# Mutation by Mutation: A Minibinder Against Ribosomal Protein bL9

The target is the bacterial large ribosomal subunit protein bL9.

Target sequence: MANMQVILLEALQGVGKIGDTVRVKGGFARNFLLPRGKALVATKSNTEKFNAQKAELEAKSAAAKSAAEKKAAELEGVKLELSRFASETGQLYGSVKAKDLVSELSAKGIKVSASEILIANPLKEVGETSIRVALHPEVIITVPVTITRQSA

Starting binder sequence: SLDEVILEYLSFLDSEEEYKDFVEFFKRKFGVDLDLELLKNNPASYVDTLKKQAKDPYAFQQIMYKFRFNLD

Backbone model:
């Protein structure tokens, strides 16, 4: 046959990218593209195999984001309240660290690692503030934090 | 060489339909009539004719790129 449909396994300038189905001269495909692994014949079987592998990778990425979104829903409405020793001006004698916030979240039944907690400014004063929890590059949650002065 | 490049590209024509497509392509692009049976049986006889249409290997490669990928 004069022409053949093939699935590209590498990008070709002006023709297509990896995974595109293109129509090429059959002799070129048979004598160059196929033997050198630069393309696959676009049979139903090969197309289904290639699309399934591509779809699997996309599904794994989507599943990771969805799991992070589900965990983010557990954090919805959560407020952290901590009581710490502080001066009369409201300065804490020691700052609140990520591990302290992990402990407070664990007490609420929520498992978050310290590496997922983002503290933009040191937590050194009584009052209301917030921190961020990075569950996924696209899933970042702001959690309110209230620090109250603990009596001596 | 350009001769070797031309012969290599002609060697990829491996069906009656492809030879016919090449003859039609060359007529359309350059107005040159190639004899189908001579092209099939003795492609080397057309090396000089094809060289006249492309002065160097790069130019010939671009001609064949358009043919191989059905580009105009």
């Amino acid at each position: 046959m004069a022409n053949m449909q093939v699935i590209l396994l590498e990008a070709l300038q002006g023709v297509g990218k990896i995974g595109d189905t293109v129509r090429v001269k059959g002799g070129f495909a048979r004598n160059f593209l196929l033997p050198r692994g630069k393309a696959l014949v676009a049979t139903k079987s090969n197309t289904e195999k290639f699309n399934a592998q591509k779809a699997e990778l996309e599904a794994k990425s989507a599943a990771a984001k969805s799991a992070a979104e589900k965990k983010a829903a557990e954090l919805e409405g959560v407020k952290l309240e901590l009581s710490r020793f502080a001066s009369e001006t409201g300065q804490l004698y020691g700052s609140v660290k990520a591990k302290d916030l992990v402990s407070e979240l664990s007490a609420k039944g929520i498992k978050v690692s310290a590496s997922e907690i983002l503290i933009a400014n040191p937590l050194k004063e009584v009052g209301e503030t917030s921190i961020r929890v990075a569950l996924h590059p696209e899933v970042i949650i702001t959690v309110p934090v209230t620090i109250t002065r603990q009596s001596a | 060489s350009l001769d070797e490049v031309i012969l290599e590209y002609l060697s990829f024509l491996d069906s009656e339909e492809e030879y016919k497509d090449f003859v039609e392509f060359f007529k359309r692009k350059f107005g040159v009539d190639l004899d189908l049976e001579l092209l099939k049986n003795n492609p080397a006889s057309y090396v000089d004719t094809l060289k006249k249409q492309a002065k160097d290997p790069y130019a010939f490669q671009q001609i064949m790129y358009k043919f191989r990928f059905n580009l105009d």

Every structure and outcome below is a computed view of the interface, not a laboratory measurement.

## Trial 1: F12A and E17A

Here the parent sequence, meaning the best design so far, is the starting binder. Trial 1 makes two mutations, F12A in the binder's helix 1 and E17A in its helix 2. Together they are predicted to be damaging, and the parent stays as it is. Neither the parent nor the variant settles into a placement the model trusts, so there are no contacts to explain the drop. Both mutations trim a side chain to a methyl group, and the pair cannot be separated.

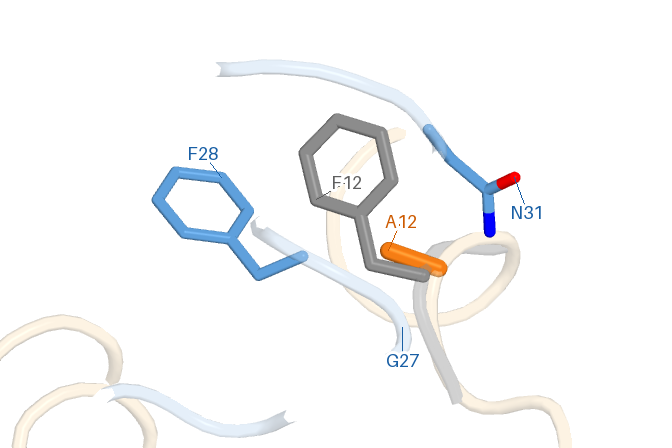
The F12A mutation, old side chain gray and new one orange, with the old binder laid onto the new pose and target residues G27, F28 and N31 in blue. In every panel, a dashed line is a polar contact in that particular model; the text follows the consensus of the predictions, so the two can differ.

## Trial 2: F67Q

Binder position 67 lies in helix 5, and F67Q swaps an aromatic ring for a polar amide. Predicted affinity increases by a large margin, and Q67 is carried forward. The binder now has a credible modelled placement, in which Q67 makes only slight contact with the target's K25. So small a contact does not account for so large a gain.

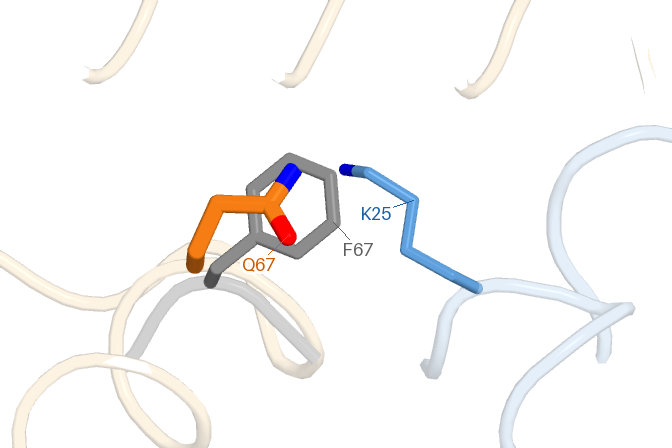
The F67Q mutation, with the old binder laid onto the new pose and target residue K25.

## Trial 3: F12W and L71A

F12W enlarges an aromatic side chain in helix 1, while L71A shortens a greasy one in the loop near the binder's end. The pair underperforms the parent sequence in silico by a wide margin and is dropped. In the parent, F12 nestles against F28, N31 and F32 on a target helix, and L71 rests on V15 in a target loop. Both sets of contacts vanish along with the confident placement. Tryptophan may be too bulky for the F12 site, but the loss of L71 could matter as well.

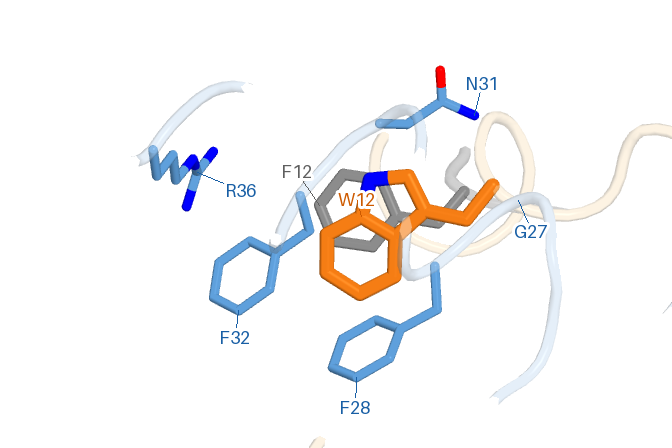
The F12W mutation, with target residues G27, F28, N31, F32 and R36.

## Trial 4: F12Y

F12Y, tested alone, keeps the ring and adds a hydroxyl. It is predicted to be strongly damaging, and F12 remains. The parent's contacts with F28, N31 and F32 are gone, and no reliable placement replaces them. A likely reason is that the added polar group sits poorly beside the two target phenylalanines.

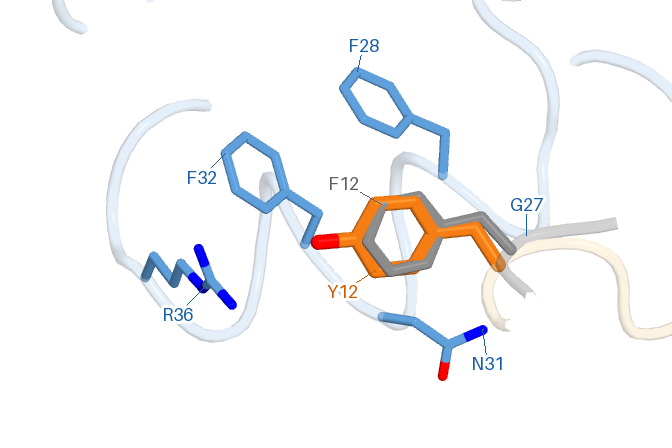
The F12Y mutation, with target residues G27, F28, N31, F32 and R36.

## Trial 5: D21E and D56V

D21E lengthens an acidic side chain in helix 2, and D56V replaces a loop acid with a greasy residue. The modelled interaction gets much weaker, so neither mutation is kept. Before the change, D21 forms a salt bridge with the target's K25, whereas D56 has no lasting contact with the target. Afterwards the placement is lost. Glutamate keeps the charge, so the extra length may be what disturbs the pairing, though D56V could contribute.

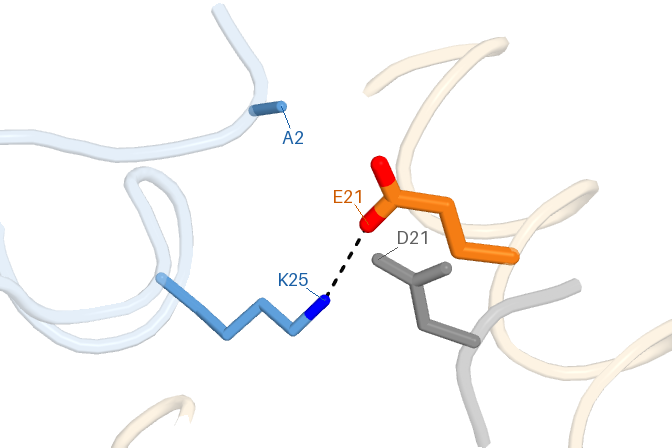
The D21E mutation, with target residues A2 and K25.

## Trial 6: F12L

F12L retains a greasy side chain but removes the ring. Predicted affinity decreases sharply, and the parent keeps F12. Oddly, L12 still leans on the same three target residues, F28, N31 and F32, so the contact list alone does not explain the loss. The missing aromaticity is a plausible cause.

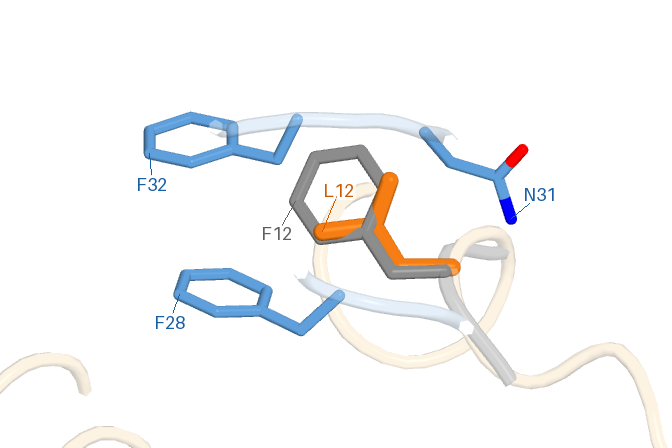
The F12L mutation, with the old binder laid onto the new pose and target residues F28, N31 and F32.

## Trial 7: N70L

N70 sits in the loop after helix 5, and N70L exchanges its amide for a hydrocarbon side chain. The variant falls far behind the parent sequence in silico and is set aside. N70 hydrogen-bonds to the target's K25 in the parent, but the variant has no trusted placement. Leucine's side chain cannot hydrogen-bond, which probably suits this polar spot badly.

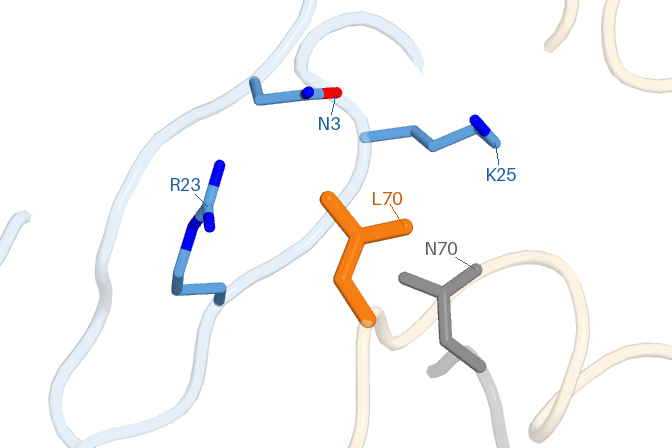
The N70L mutation, with target residues N3, R23 and K25.

## Trial 8: D14G and E18D

D14G removes an acidic side chain from a loop, and E18D shortens another in helix 2. This pair is predicted to be highly damaging, so D14 and E18 both stay. In the parent, D14 forms a salt bridge with the target's R30 and a hydrogen bond to N31, while the side chain of E18 hydrogen-bonds to the backbone of G26 and G27. None of this survives in a confident form. Losing the charge opposite R30 is a likely contributor, but the share of each mutation is unknown.

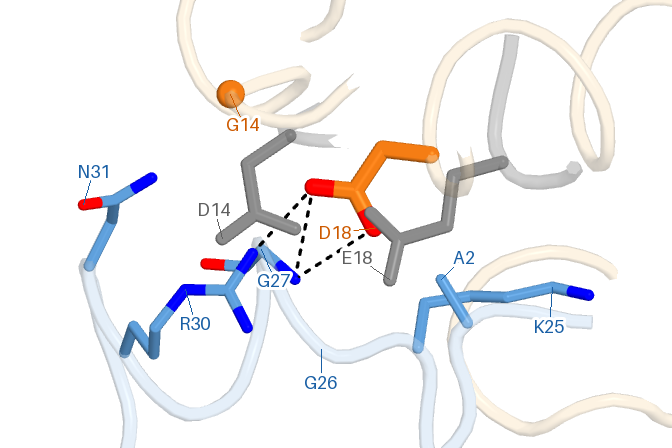
The E18D and D14G mutations, with target residues A2, K25, G26, G27, R30 and N31.

## Trial 9: E17N and Q67F

E17N replaces an acid in helix 2 with an amide, and Q67F restores the starting residue at position 67. The combination performs far worse in silico, and the parent is unchanged. E17 had rested against the target's A2 and Q67 had grazed K25, but the variant yields no dependable placement. Since Q67F reverses the mutation of trial 2, it may explain the fall by itself, leaving the effect of E17N unresolved.

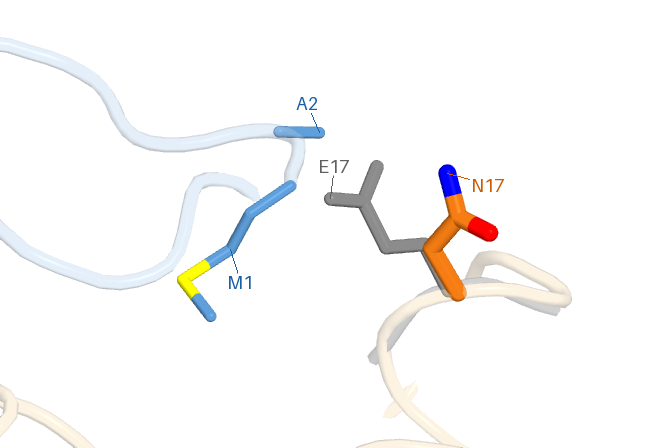
The E17N mutation, with target residues M1 and A2.

## Trial 10: N70H

N70H puts an aromatic, still polar, side chain in the end loop. Predicted affinity decreases, though less drastically than with N70L, and N70 stays. H70 keeps the hydrogen bond to K25, adds one to the target's N3 and lies against both residues. The backbone of Q67 also gains a hydrogen bond to K25, while R68 no longer rests on that lysine. More contacts accompany a weaker prediction here, and the model's contacts do not say why.

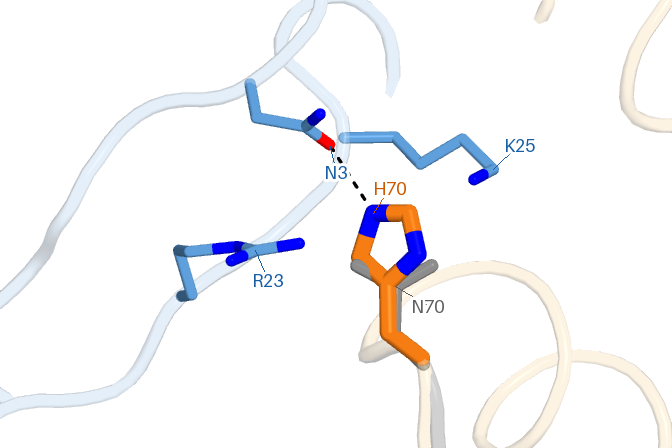
The N70H mutation, with target residues N3, R23 and K25.

## Trial 11: A59G and R68F

Both mutations lie in helix 5: A59G removes a methyl group, and R68F replaces a positive charge with an aromatic ring. Together they outperform the parent sequence in silico, and both are carried forward. Position 59 has no steady target contact before or after. Position 68 lies against the target's K25 and F28 in both versions and keeps its backbone pairing with K25, while N70 gains a hydrogen bond to N3. Removing a positive charge beside K25 may ease repulsion, but A59G has not been tested separately.

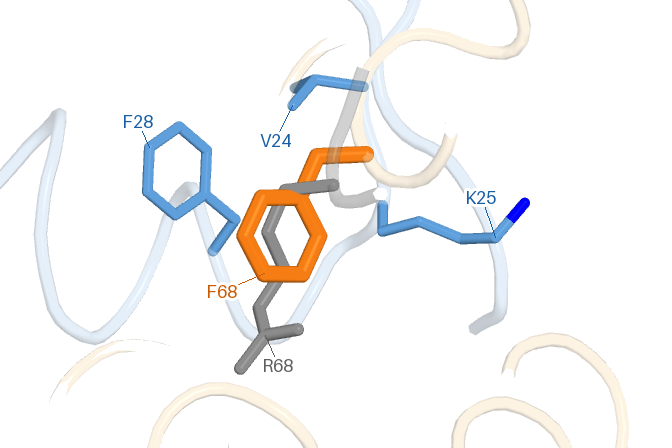
The R68F mutation, with target residues V24, K25 and F28.

## Trial 12: D33N

D33N neutralizes an acid in a binder loop. It is predicted to be tolerated, with essentially no change in affinity, and the parent keeps D33. Neither residue has a lasting contact with the target, which fits the flat result.

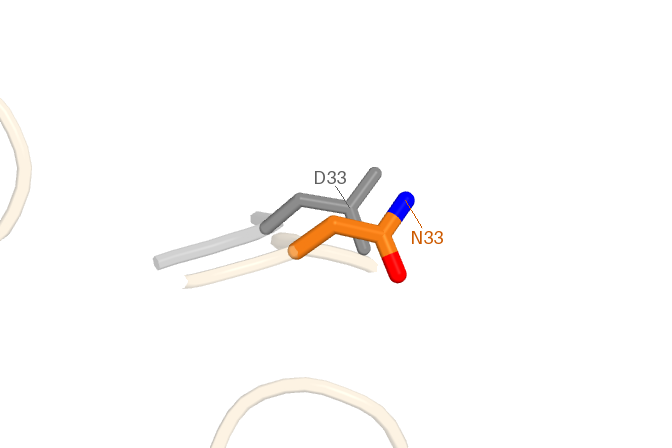
The D33N mutation, with no target residue close enough to be drawn.

## Trial 13: F26W and D33N

F26W enlarges an aromatic side chain in helix 2, alongside the same D33N. The two are tolerated in silico, leaving the prediction about level, and neither is adopted. Both positions lack steady target contact before and after. E18 gains a salt bridge with the target's R30, yet this brings no visible benefit. As D33N alone is neutral, F26W appears close to neutral too.

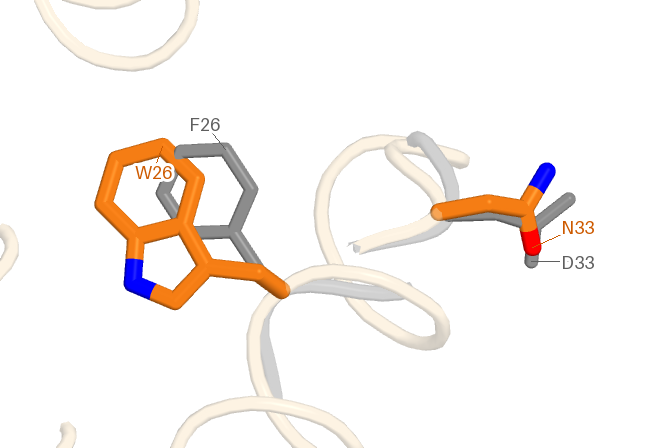
The F26W and D33N mutations, with no target residue close enough to be drawn.

## Trial 14: Q62D and F69M

Q62D and F69M both fall in helix 5, the first adding a charge and the second swapping a ring for a flexible chain. The modelled interaction becomes far weaker, and the parent stands. Q62 makes only slight contact with the target's Q13, but F69 is buried among L12, V15, V22, V24, F28 and L33. The variant has no trusted placement. Losing the ring from this greasy pocket is the likelier cause, although Q62D is not ruled out.

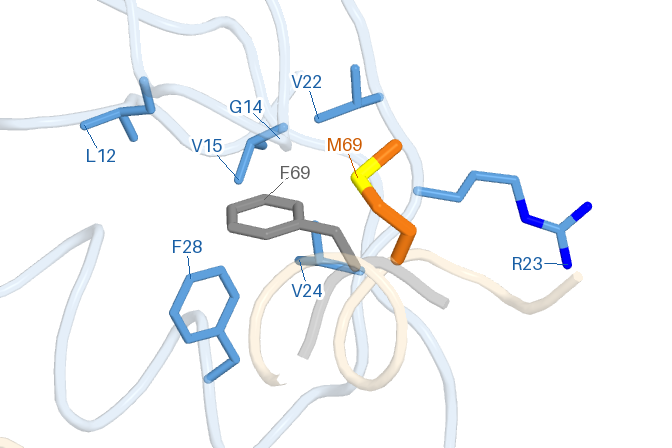
The F69M mutation, with target residues L12, G14, V15, V22, R23, V24 and F28.

## Trial 15: F12M

F12M offers a flexible, greasy side chain in place of the ring. It is predicted to be severely damaging, so F12 holds its place. M12 still touches F28 and F32 but loses N31. Elsewhere, Y9 and F68 come away from F28, and the backbone pairing with K25 shifts from F68 to F69. As with leucine, greasiness without an aromatic ring seems insufficient.

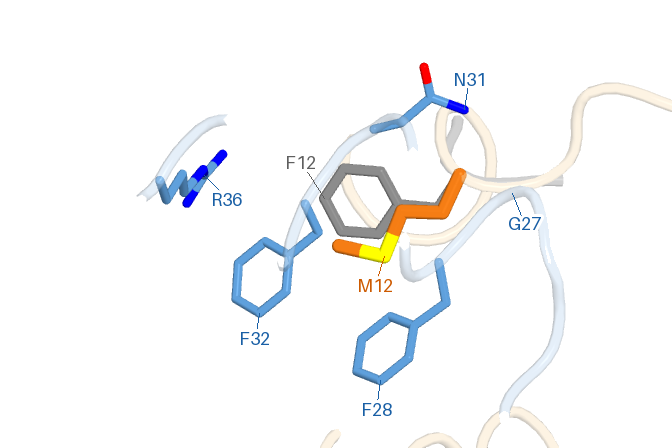
The F12M mutation, with target residues G27, F28, N31, F32 and R36.

## Trial 16: D33N and Q67F

D33N returns, now paired with Q67F in helix 5. Predicted affinity increases, and both mutations enter the parent sequence. N33 still has no steady contact, while F67 lies against K25 more fully than Q67 did. Because D33N alone is neutral in this same parent, Q67F probably supplies the gain. Phenylalanine was unfavorable here before A59G and R68F were present, so its value seems to depend on its surroundings.

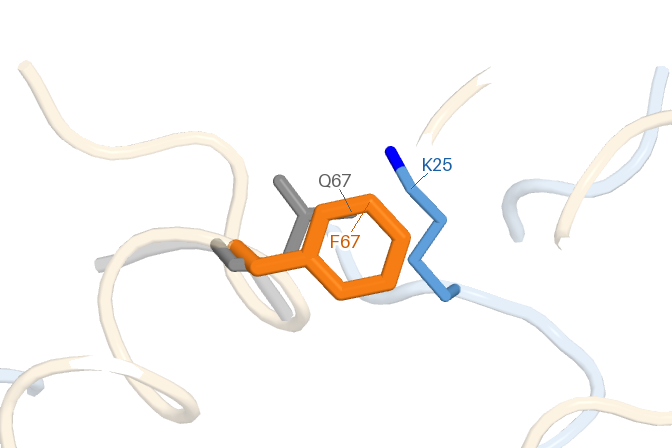
The Q67F mutation, with target residue K25.

## Trial 17: Y58E

Y58E replaces an aromatic residue in helix 5 with an acid. It is tolerated in silico, with predicted affinity about the same, and Y58 is retained. The parent's Y58 hydrogen-bonds to the target's Q13 and rests on L118; E58 does neither. The side chain of Q62 gains a hydrogen bond to the backbone of Q13, which may compensate, even as D21 loses some packing against K25.

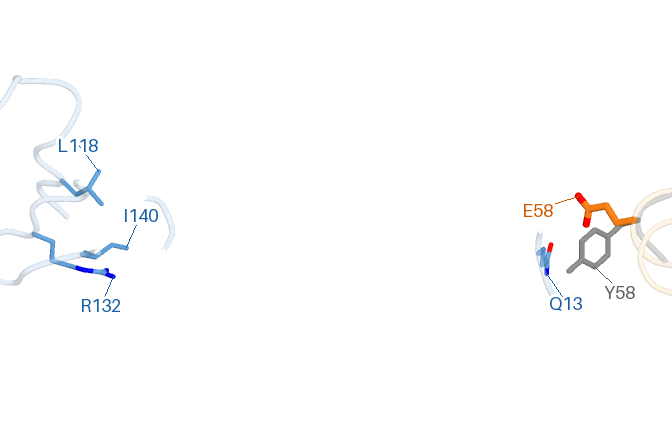
The Y58E mutation, with target residues Q13, L118, R132 and I140.

## Trial 18: E8R and E17L

E8R reverses a charge in helix 1, and E17L makes a helix 2 position greasy. Together they are predicted to be very damaging, and the parent is kept. E8 forms a salt bridge with the target's R36, and E17 lightly touches M1 and A2; the variant has no confident placement. Arginine facing R36 should repel it, a probable cause, though E17L may add to the harm.

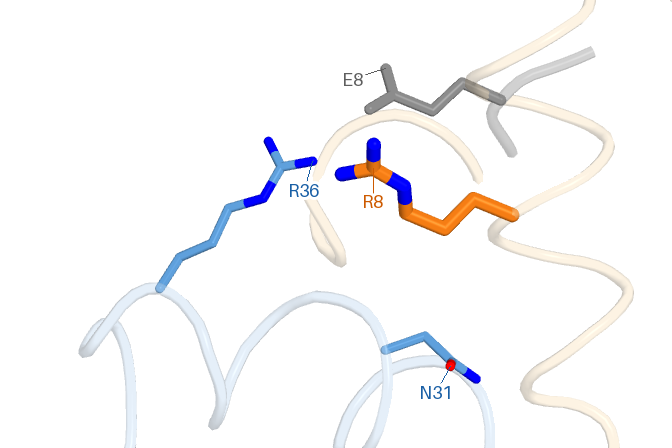
The E8R mutation, with the variant laid onto the earlier design's pose and target residues N31 and R36.

## The best design

The best design is the one from trial 16. It differs from the starting binder by D33N, A59G and R68F, with position 67 back to its original phenylalanine, and its predicted affinity is far higher.

Final binder sequence: SLDEVILEYLSFLDSEEEYKDFVEFFKRKFGVNLDLELLKNNPASYVDTLKKQAKDPYGFQQIMYKFFFNLD

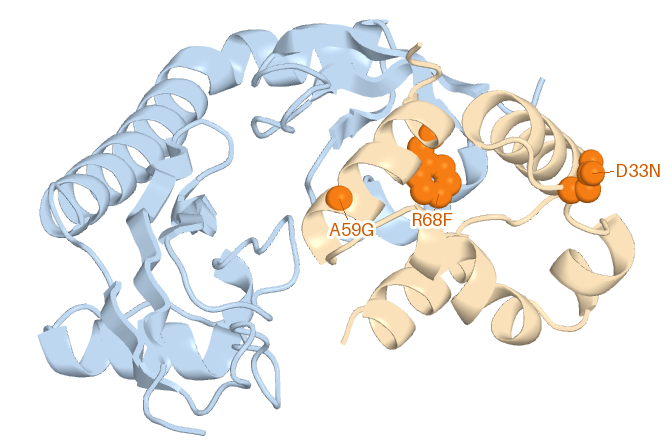
The whole final complex, with the target pale blue, the binder pale orange and the side chains that differ from the start shown as orange spheres.

## What this target wants from a binder

The predictions favor phenylalanine at binder position 12, against the target's F28, N31 and F32. Tyrosine, leucine and methionine each fail there alone in silico; alanine and tryptophan also do poorly, but only in pairs. F69 fills a greasy pocket around V15, V22 and F28, and an aromatic ring seems valuable there, though its one test came with Q62D.

Around this core, the target's basic residues favor acids: E8 facing R36, D14 facing R30 and D21 facing K25. Reversing, removing or even lengthening these side chains coincides with large predicted losses, always alongside a second mutation. E18 appears to suit the backbone of G26 and G27, with the same caveat.

Near K25 and N3, position 70 favors asparagine over leucine or histidine. At 68, phenylalanine looks better than arginine, though A59G came with it. Position 67 depends on context: glutamine helps early, phenylalanine later. Positions 33 and 58 tolerate the changes tried, and position 17 remains unresolved.

The predictions advise against altering the ring at position 12, placing positive charge opposite R36, or judging a mutation by its number of contacts alone.